# Fitting a helical minibinder to a phage head-tail adaptor

A phenylalanine sits in a loop near the C-terminus of the phage head-tail adaptor, with a methionine two residues along and charged side chains nearby. This protein is our target, and the binder is a 72-residue helical minibinder.

Target sequence: MSLPEVEVANYLANDEKLMQQMASLRIDKLSYAPVFTGTPDDAFIKASSAPWIRVTPIPGDDAIYSDDARLFEYPRVQVDFWIRKEKMAHLEELQQRITDTLYSHGFNRYYKDRYADPDLDGCLMVTANFEGFEMKGE

Starting binder: SEERREFMLYNFKRQGPELLEKLKRIAKEKGSPVIMKFYRESKAEFDRLVKEESVDGLMELAKDIKRVIRAQ

Here is the predicted structure of the unmutated complex.
Amino acid sequence: MSLPEVEVANYLANDEKLMQQMASLRIDKLSYAPVFTGTPDDAFIKASSAPWIRVTPIPGDDAIYSDDARLFEYPRVQVDFWIRKEKMAHLEELQQRITDTLYSHGFNRYYKDRYADPDLDGCLMVTANFEGFEMKGE
Amino acid sequence: SEERREFMLYNFKRQGPELLEKLKRIAKEKGSPVIMKFYRESKAEFDRLVKEESVDGLMELAKDIKRVIRAQ
């Protein structure tokens, strides 16, 4: 059984439209999909690398039970992306594409927010939480 | 809410066929006419409940199928 943050990161990294949209907004050229389940190298973390995505698990997703017999799971993940402030006009479009991509893979957005990243000048960080649904019983 | 209902229906449509195929596979492996009959009835009921967009019905059906699978 795969970890939900790894599954979500793979869904995003494998979506060619999303990766092309992100690349069109980025200064640096990358030879890989910048979707991470951990902290990227310090050399990567800069405004010219934006946008990139980080996926982290939300505590308690393993403990969610359905009605009885624990037949279903509702895994939860946090999906963050960074975008340069001068590209803010594209923020909502990028957020919507991430949302639509994950919806098609069974993850629904239930929270979103945005704020300036205090540790990275020139970027906004956009955060959203997603909840999946999995029919256990295999 | 209507949004959560639509999300659940979408997920049942995505995952239900896989669950039904697992039930069919178990029926064949066990050579069980009882489980095979249950599979046929469950598939028909699944198709009907999807057309009716009955999330509550699909939830109850999925529970019934999983209970049979777990009993094997």

The structures and binding verdicts here all come from computation, with no measurement behind them. Each mutant is built on the best design so far, the incumbent, and compared with it. Changes always refer to the binder.

## 1. Met8Lys

With Met8Lys applied, binding is presumably maintained. The change puts a charge on helix 1, but neither version settles into a reliable pose, so there are no contacts to interpret. The starting design stays.

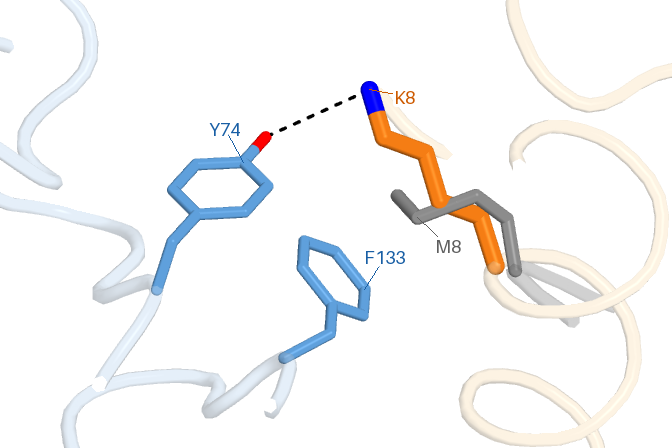
Met8Lys near Tyr74 and Phe133, with the old side chain gray, the new one orange and target residues blue. Throughout, dashed lines are the polar contacts of just the one model drawn; only those that persist from model to model count as bonds in the text.

## 2. Asn11Met

In this binder, Asn11Met boosts predicted binding. A credible complex now appears, with Met11 on helix 1 lying against the target's Gly106 and Phe133. A flexible, nonpolar chain plausibly suits a glycine and an aromatic ring better than a short amide does. This becomes the incumbent.

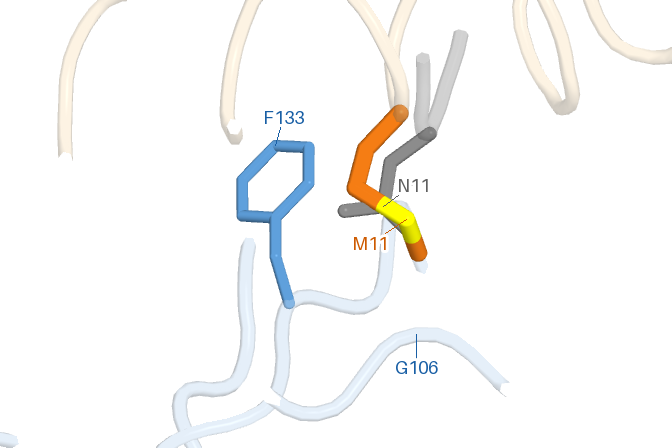
Asn11Met beside the target's Gly106 and Phe133.

## 3. Tyr10Ile/Arg70Asn

Against the incumbent, Tyr10Ile/Arg70Asn likely wins on binding. Ile10 keeps the tyrosine's contact with target Tyr103 but gives up its hydrogen bond to the Ser104 backbone. On helix 3, Arg70 rests against target Leu71 and Glu138, whereas asparagine only grazes Leu71. These losses do not explain the gain, and both changes go forward together.

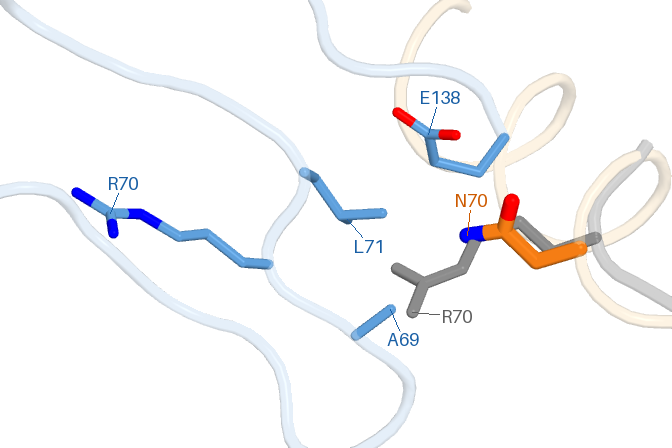
Arg70Asn with the target's Ala69, Arg70, Leu71 and Glu138.

## 4. Phe7Asn/Arg67Lys

The binder bearing Phe7Asn/Arg67Lys is predicted to engage the target far less tightly, and its pose becomes uncertain. In the incumbent, Phe7 on helix 1 covers target Tyr103, Gly106, Phe107 and Asn108, while Arg67 on helix 3 forms a salt bridge with target Asp68. Lysine preserves the charge, so I suspect the missing ring, though the pair cannot prove it.

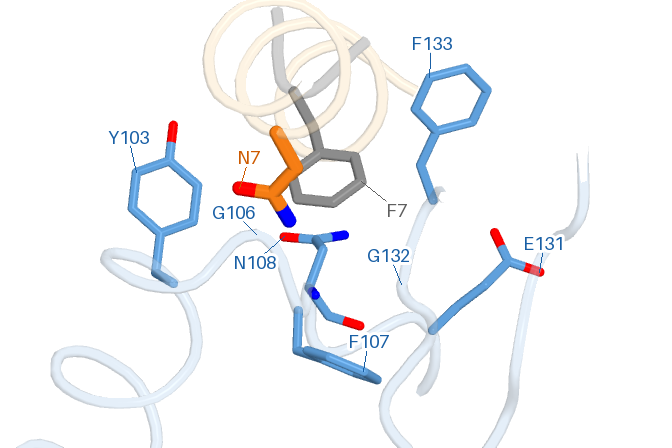
Phe7Asn among target residues including Tyr103, Gly106, Phe107 and Asn108.

## 5. Arg4Leu/Lys63Gln

The Arg4Leu/Lys63Gln variant looks, in the model, like a much worse binder, with no dependable placement. Leucine cannot reproduce the salt bridge from Arg4 to target Glu131, and glutamine shortens the chain that Lys63 lays along target Leu71 and Phe72. Both changes remove positive charge near acidic target residues, and either could be responsible.

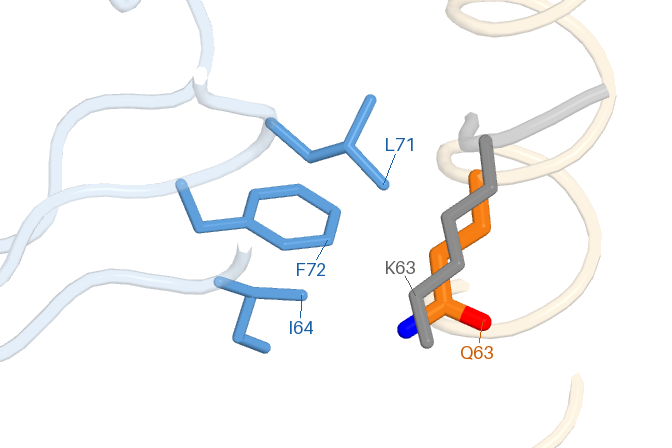
Lys63Gln with the target's Ile64, Leu71 and Phe72.

## 6. Met11Ile

With Met11Ile applied, predicted binding is sharply reduced. Isoleucine still meets target Gly106 and Phe133, but the binder loses the Arg4 salt bridge to Glu131 and the Phe12 contact with Phe133. New hydrogen bonds, from the binder's Glu3 and Phe7 backbones to target Tyr103 and from Arg14 to the target's His105 backbone, do not compensate. The β-branched side chain probably seats helix 1 differently, so Met11 stays.

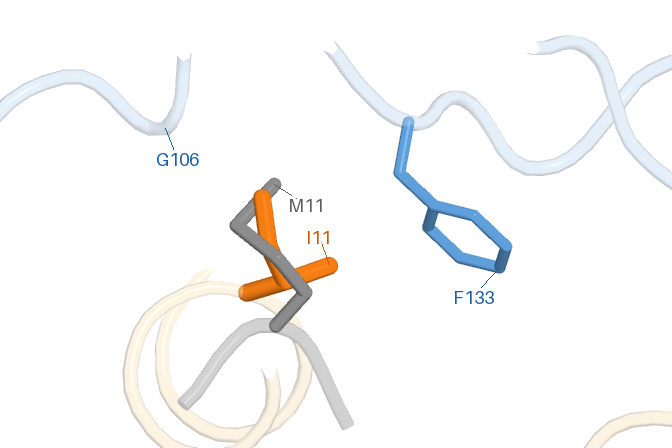
Met11Ile against the target's Gly106 and Phe133.

## 7. Phe7Leu/Leu19Met

Phe7Leu/Leu19Met greatly reduces predicted binding and leaves the docking unresolved. Leu19, further along helix 1, contacts target Met135 in the incumbent. Both replacements are hydrophobic, so greasiness alone seems insufficient. Leucine may not cover the patch around target Gly106 as the flat Phe7 ring does, although position 19 could share the blame.

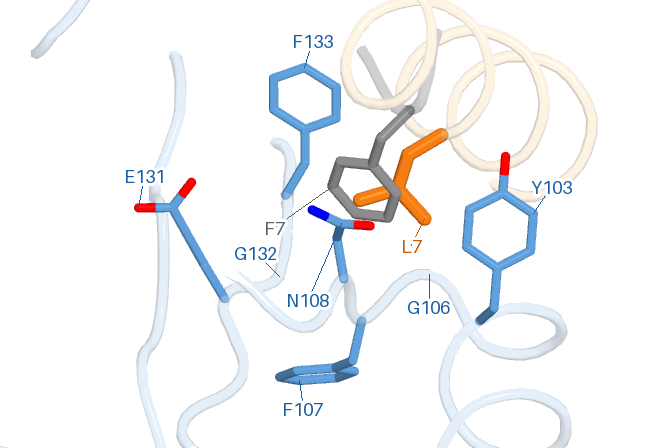
Phe7Leu near the target's Tyr103, Gly106, Phe107 and Asn108.

## 8. Phe12Tyr/Gly16Lys

Against the incumbent, Phe12Tyr/Gly16Lys likely loses on binding by a wide margin, and no trustworthy pose emerges. Phe12 leans on target Phe133 and Met135, and Gly16, a helical turn later, just brushes Met135. Adding a hydroxyl and a long charged chain may crowd this nonpolar spot.

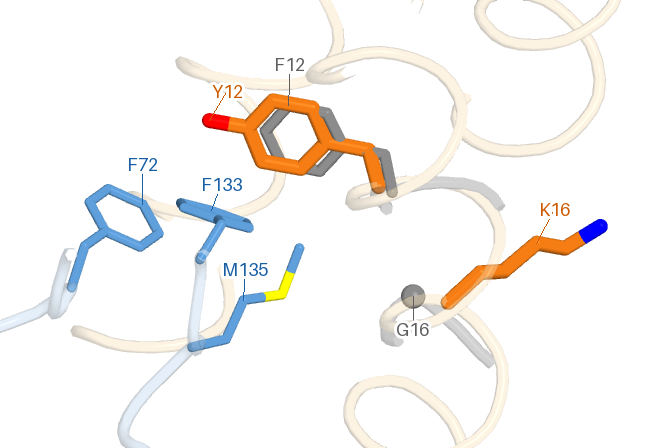
Phe12Tyr/Gly16Lys laid onto the earlier pose, with target Phe72, Phe133 and Met135.

## 9. Lys22Arg/Lys66Leu

The binder bearing Lys22Arg/Lys66Leu is expected to engage the target more tightly. Lys22 on helix 1 hardly reaches target Gly137 and Glu138; arginine lies against both and hydrogen-bonds to the Gly137 backbone. On helix 3, Lys66 contacts target Leu71 and Lys136, bonding to the latter's backbone. Leucine instead nestles among Leu71, Phe72 and Met135, a natural setting for a hydrocarbon. Either change could help, and both are kept.

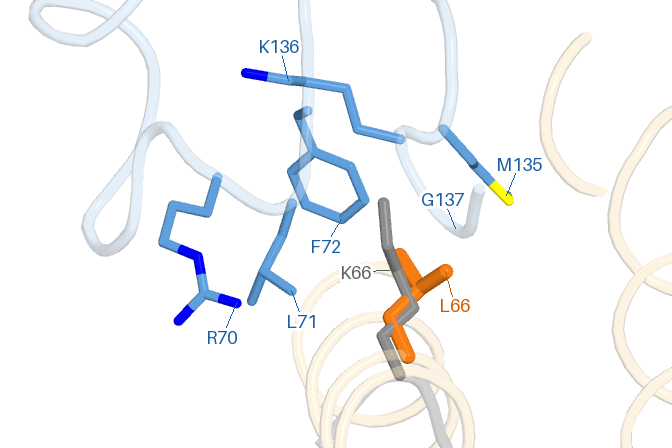
Lys66Leu among target residues including Leu71, Phe72, Met135 and Lys136.

## 10. Met11Val/Leu66Arg

The Met11Val/Leu66Arg variant looks like a far worse binder in the prediction. Valine touches target Phe133 but no longer Gly106. Arg66 hydrogen-bonds to the target backbone at Leu71 and Met135 and contacts Leu71, Phe72 and Lys136, bringing charge back to a nonpolar cluster.

The binder's Arg14 and Met59 gain target His105 and Phe133 respectively, while Phe12 loses Phe133 and Arg22 loses its hydrogen bond. Given the isoleucine result, branching at position 11 may be trouble enough.

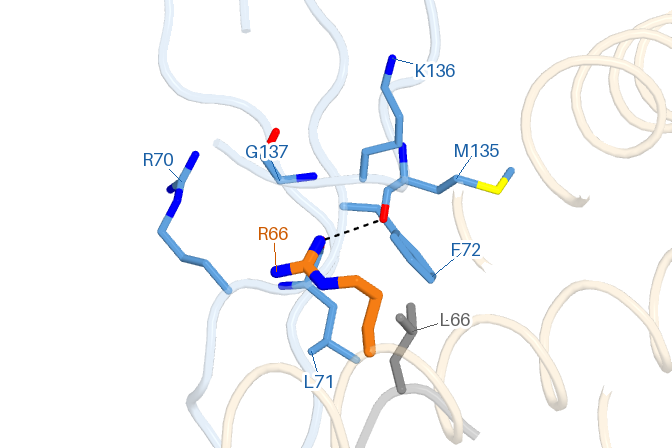
Leu66Arg with the target's Leu71, Phe72, Met135 and Lys136 among its neighbors.

## 11. Phe12His/Ser32Asp

With Phe12His/Ser32Asp applied, binding is presumably enhanced. The smaller histidine ring keeps both target Phe133 and Met135, while position 32, in a loop, has no lasting target contact either way. The binder's Met59 now reaches Phe133, and Arg22 lets go of the Gly137 backbone. A compact ring may let the helices close better around Phe133, but the changes are not separated. Both carry forward.

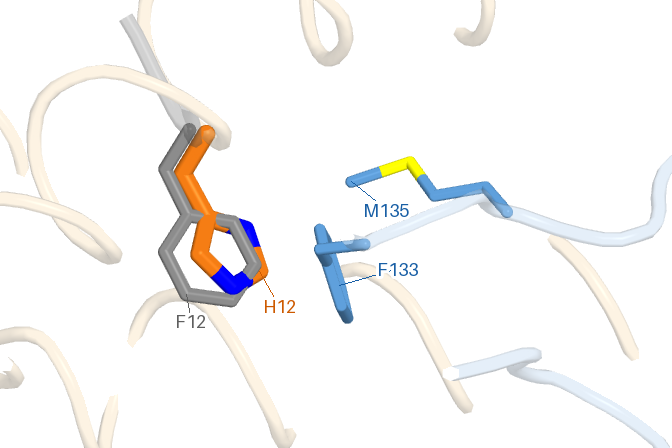
Phe12His beside the target's Phe133 and Met135.

## 12. Phe7Tyr

In this binder, Phe7Tyr cuts predicted binding drastically. Tyrosine retains target Tyr103, Gly106 and Asn108, trades Phe107 for Phe133, and hydrogen-bonds to the backbone of Gly106, Glu131 and Phe133. That sounds attractive, but accommodating the hydroxyl may displace the ring or cost more in desolvation than the bonds return. Phe7 stays.

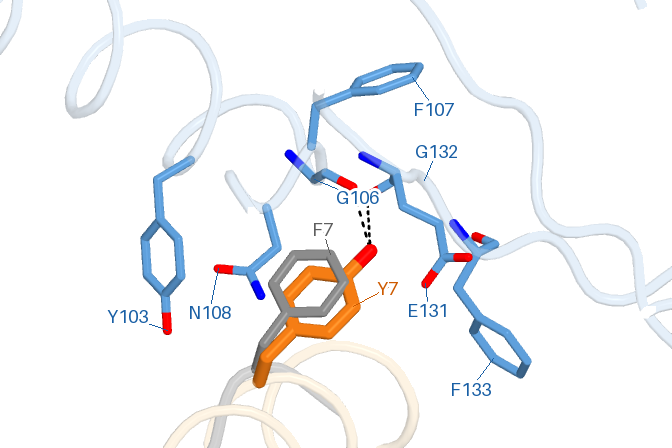
Phe7Tyr surrounded by target residues including Gly106, Phe107, Glu131 and Phe133.

## 13. Lys24Glu/Arg48Lys

Against the incumbent, Lys24Glu/Arg48Lys likely ties on binding. Neither position, on helices 1 and 2 respectively, holds a steady contact before or after. The binder's Arg22 regains its bond to the target's Gly137 backbone without evident benefit, suggesting that this bond matters little. The incumbent stands.

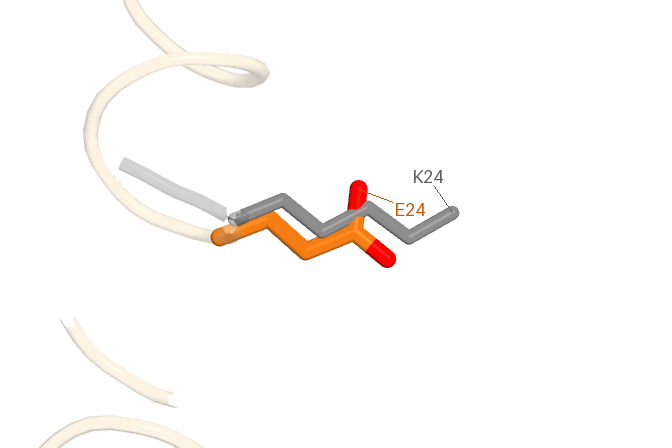
Lys24Glu, with no target residue close enough to draw.

## 14. Gln15Ser/Ala62Gly

The binder bearing Gln15Ser/Ala62Gly is modelled as engaging much less tightly, without a convincing pose. Gln15 on helix 1 hydrogen-bonds to the target backbone at Phe133 and Met135 and lies along Met135; serine is probably too short for that. Glycine removes the methyl that Ala62 sets against target Phe72 and Met135, and may also loosen helix 3.

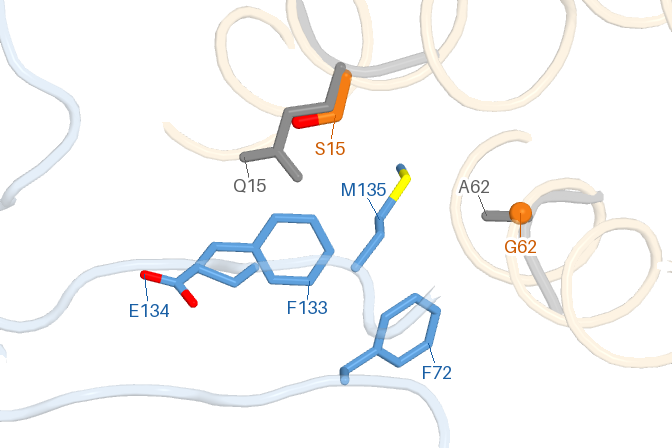
Gln15Ser/Ala62Gly overlaid on the earlier pose, with target Phe72, Phe133, Glu134 and Met135.

## 15. Glu6Trp/Arg14His

The Glu6Trp/Arg14His variant looks like a far poorer binder by computation, and again cannot be placed with confidence. Glu6 only skims target Tyr103, while Arg14 hydrogen-bonds to the target's Ser104 backbone. Tryptophan may be too bulky at this edge of helix 1, or histidine too short to make the bond.

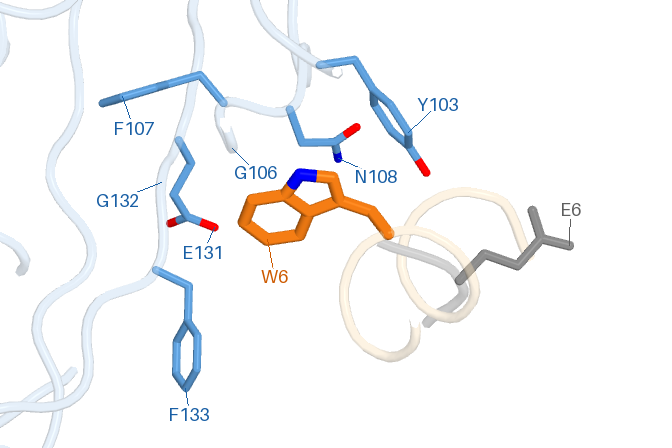
Glu6Trp superimposed on the earlier pose, near target residues including Tyr103, Gly106 and Asn108.

## 16. Gln15Leu

With Gln15Leu applied, predicted binding falls steeply. Leucine touches target Phe133 but cannot make the glutamine's backbone hydrogen bonds, and both it and the binder's His12 lose target Met135. This single change suggests that the loop needs a polar partner with enough reach, which also fits the serine mutant.

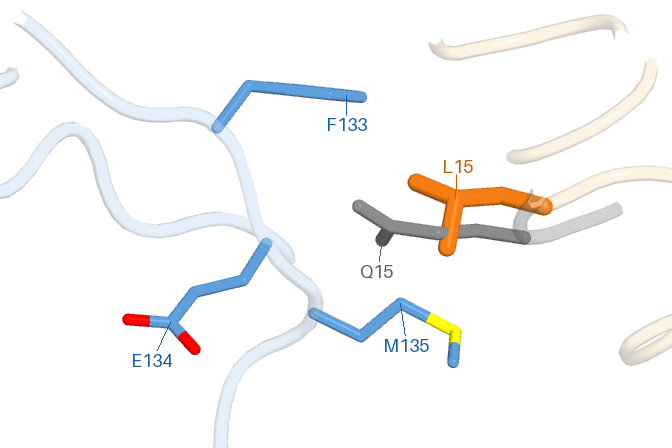
Gln15Leu alongside the target's Phe133, Glu134 and Met135.

## 17. Glu6Pro/Arg14Met

Glu6Pro/Arg14Met reduces predicted binding, though less severely. Proline keeps the glancing contact with target Tyr103, but methionine loses the bond to the Ser104 backbone and finds no stable partner. The lost bond is a plausible cause, as is proline straining helix 1. Neither change is kept.

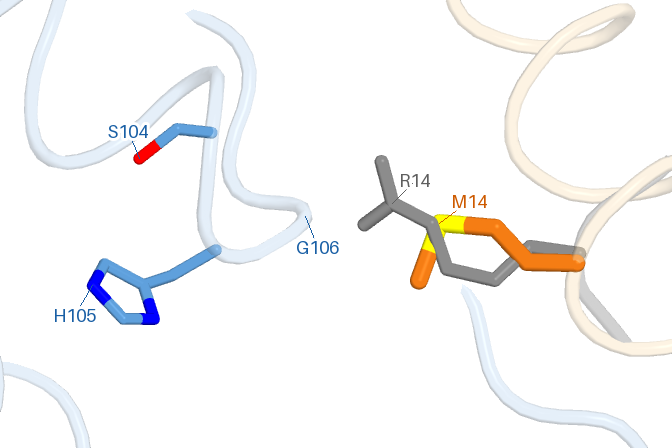
Arg14Met near the target's Ser104, His105 and Gly106.

## 18. Glu53Lys/Asp64Ser

Against the incumbent, Glu53Lys/Asp64Ser likely ties on binding. Position 53 in a loop and position 64 on helix 3 make no persistent target contact in either form, which probably explains the indifference to charge. The incumbent remains.

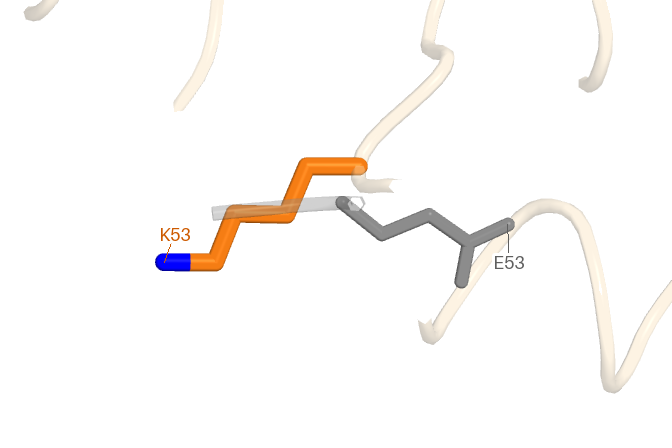
Glu53Lys, with no target residue near enough to show.

## What the target wants

The best design is mutant 11, which carries Tyr10Ile/Asn11Met/Phe12His/Lys22Arg/Ser32Asp/Lys66Leu/Arg70Asn. It is predicted to bind far better than the start, with a confidently modelled interface.

Final binder: SEERREFMLIMHKRQGPELLERLKRIAKEKGDPVIMKFYRESKAEFDRLVKEESVDGLMELAKDILRVINAQ

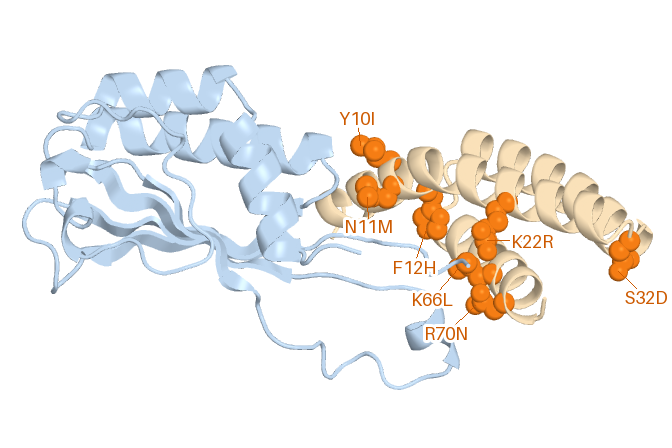
The final complex, with the target pale blue, the binder pale orange and side chains that differ from the start as orange spheres.

The predictions favor a binder that surrounds target Phe133 and Met135 using helices 1 and 3. The clearest preferences, each backed by a single change, are for phenylalanine at binder position 7 over target Tyr103 and Gly106, an unbranched methionine at 11 between Gly106 and Phe133, and glutamine at 15 to bond with the loop backbone.

Support is less direct for a compact ring at 12 and for nonpolar Met59, Ala62 and Leu66 facing the target's Phe72 and its neighbors. Around the rim, the models favor keeping the binder's Arg4 and Lys63 opposite target Glu131 and Asp68, and Arg14 within reach of the target's Ser104 backbone.

They disfavor a hydroxyl on the ring at 7, β-branching at 11, a hydrophobe at 15, and probably bulk at 16 or charge at 66. Distant surface positions appear tolerant, and extra hydrogen bonds bring no predicted advantage when they come with disturbed nonpolar packing.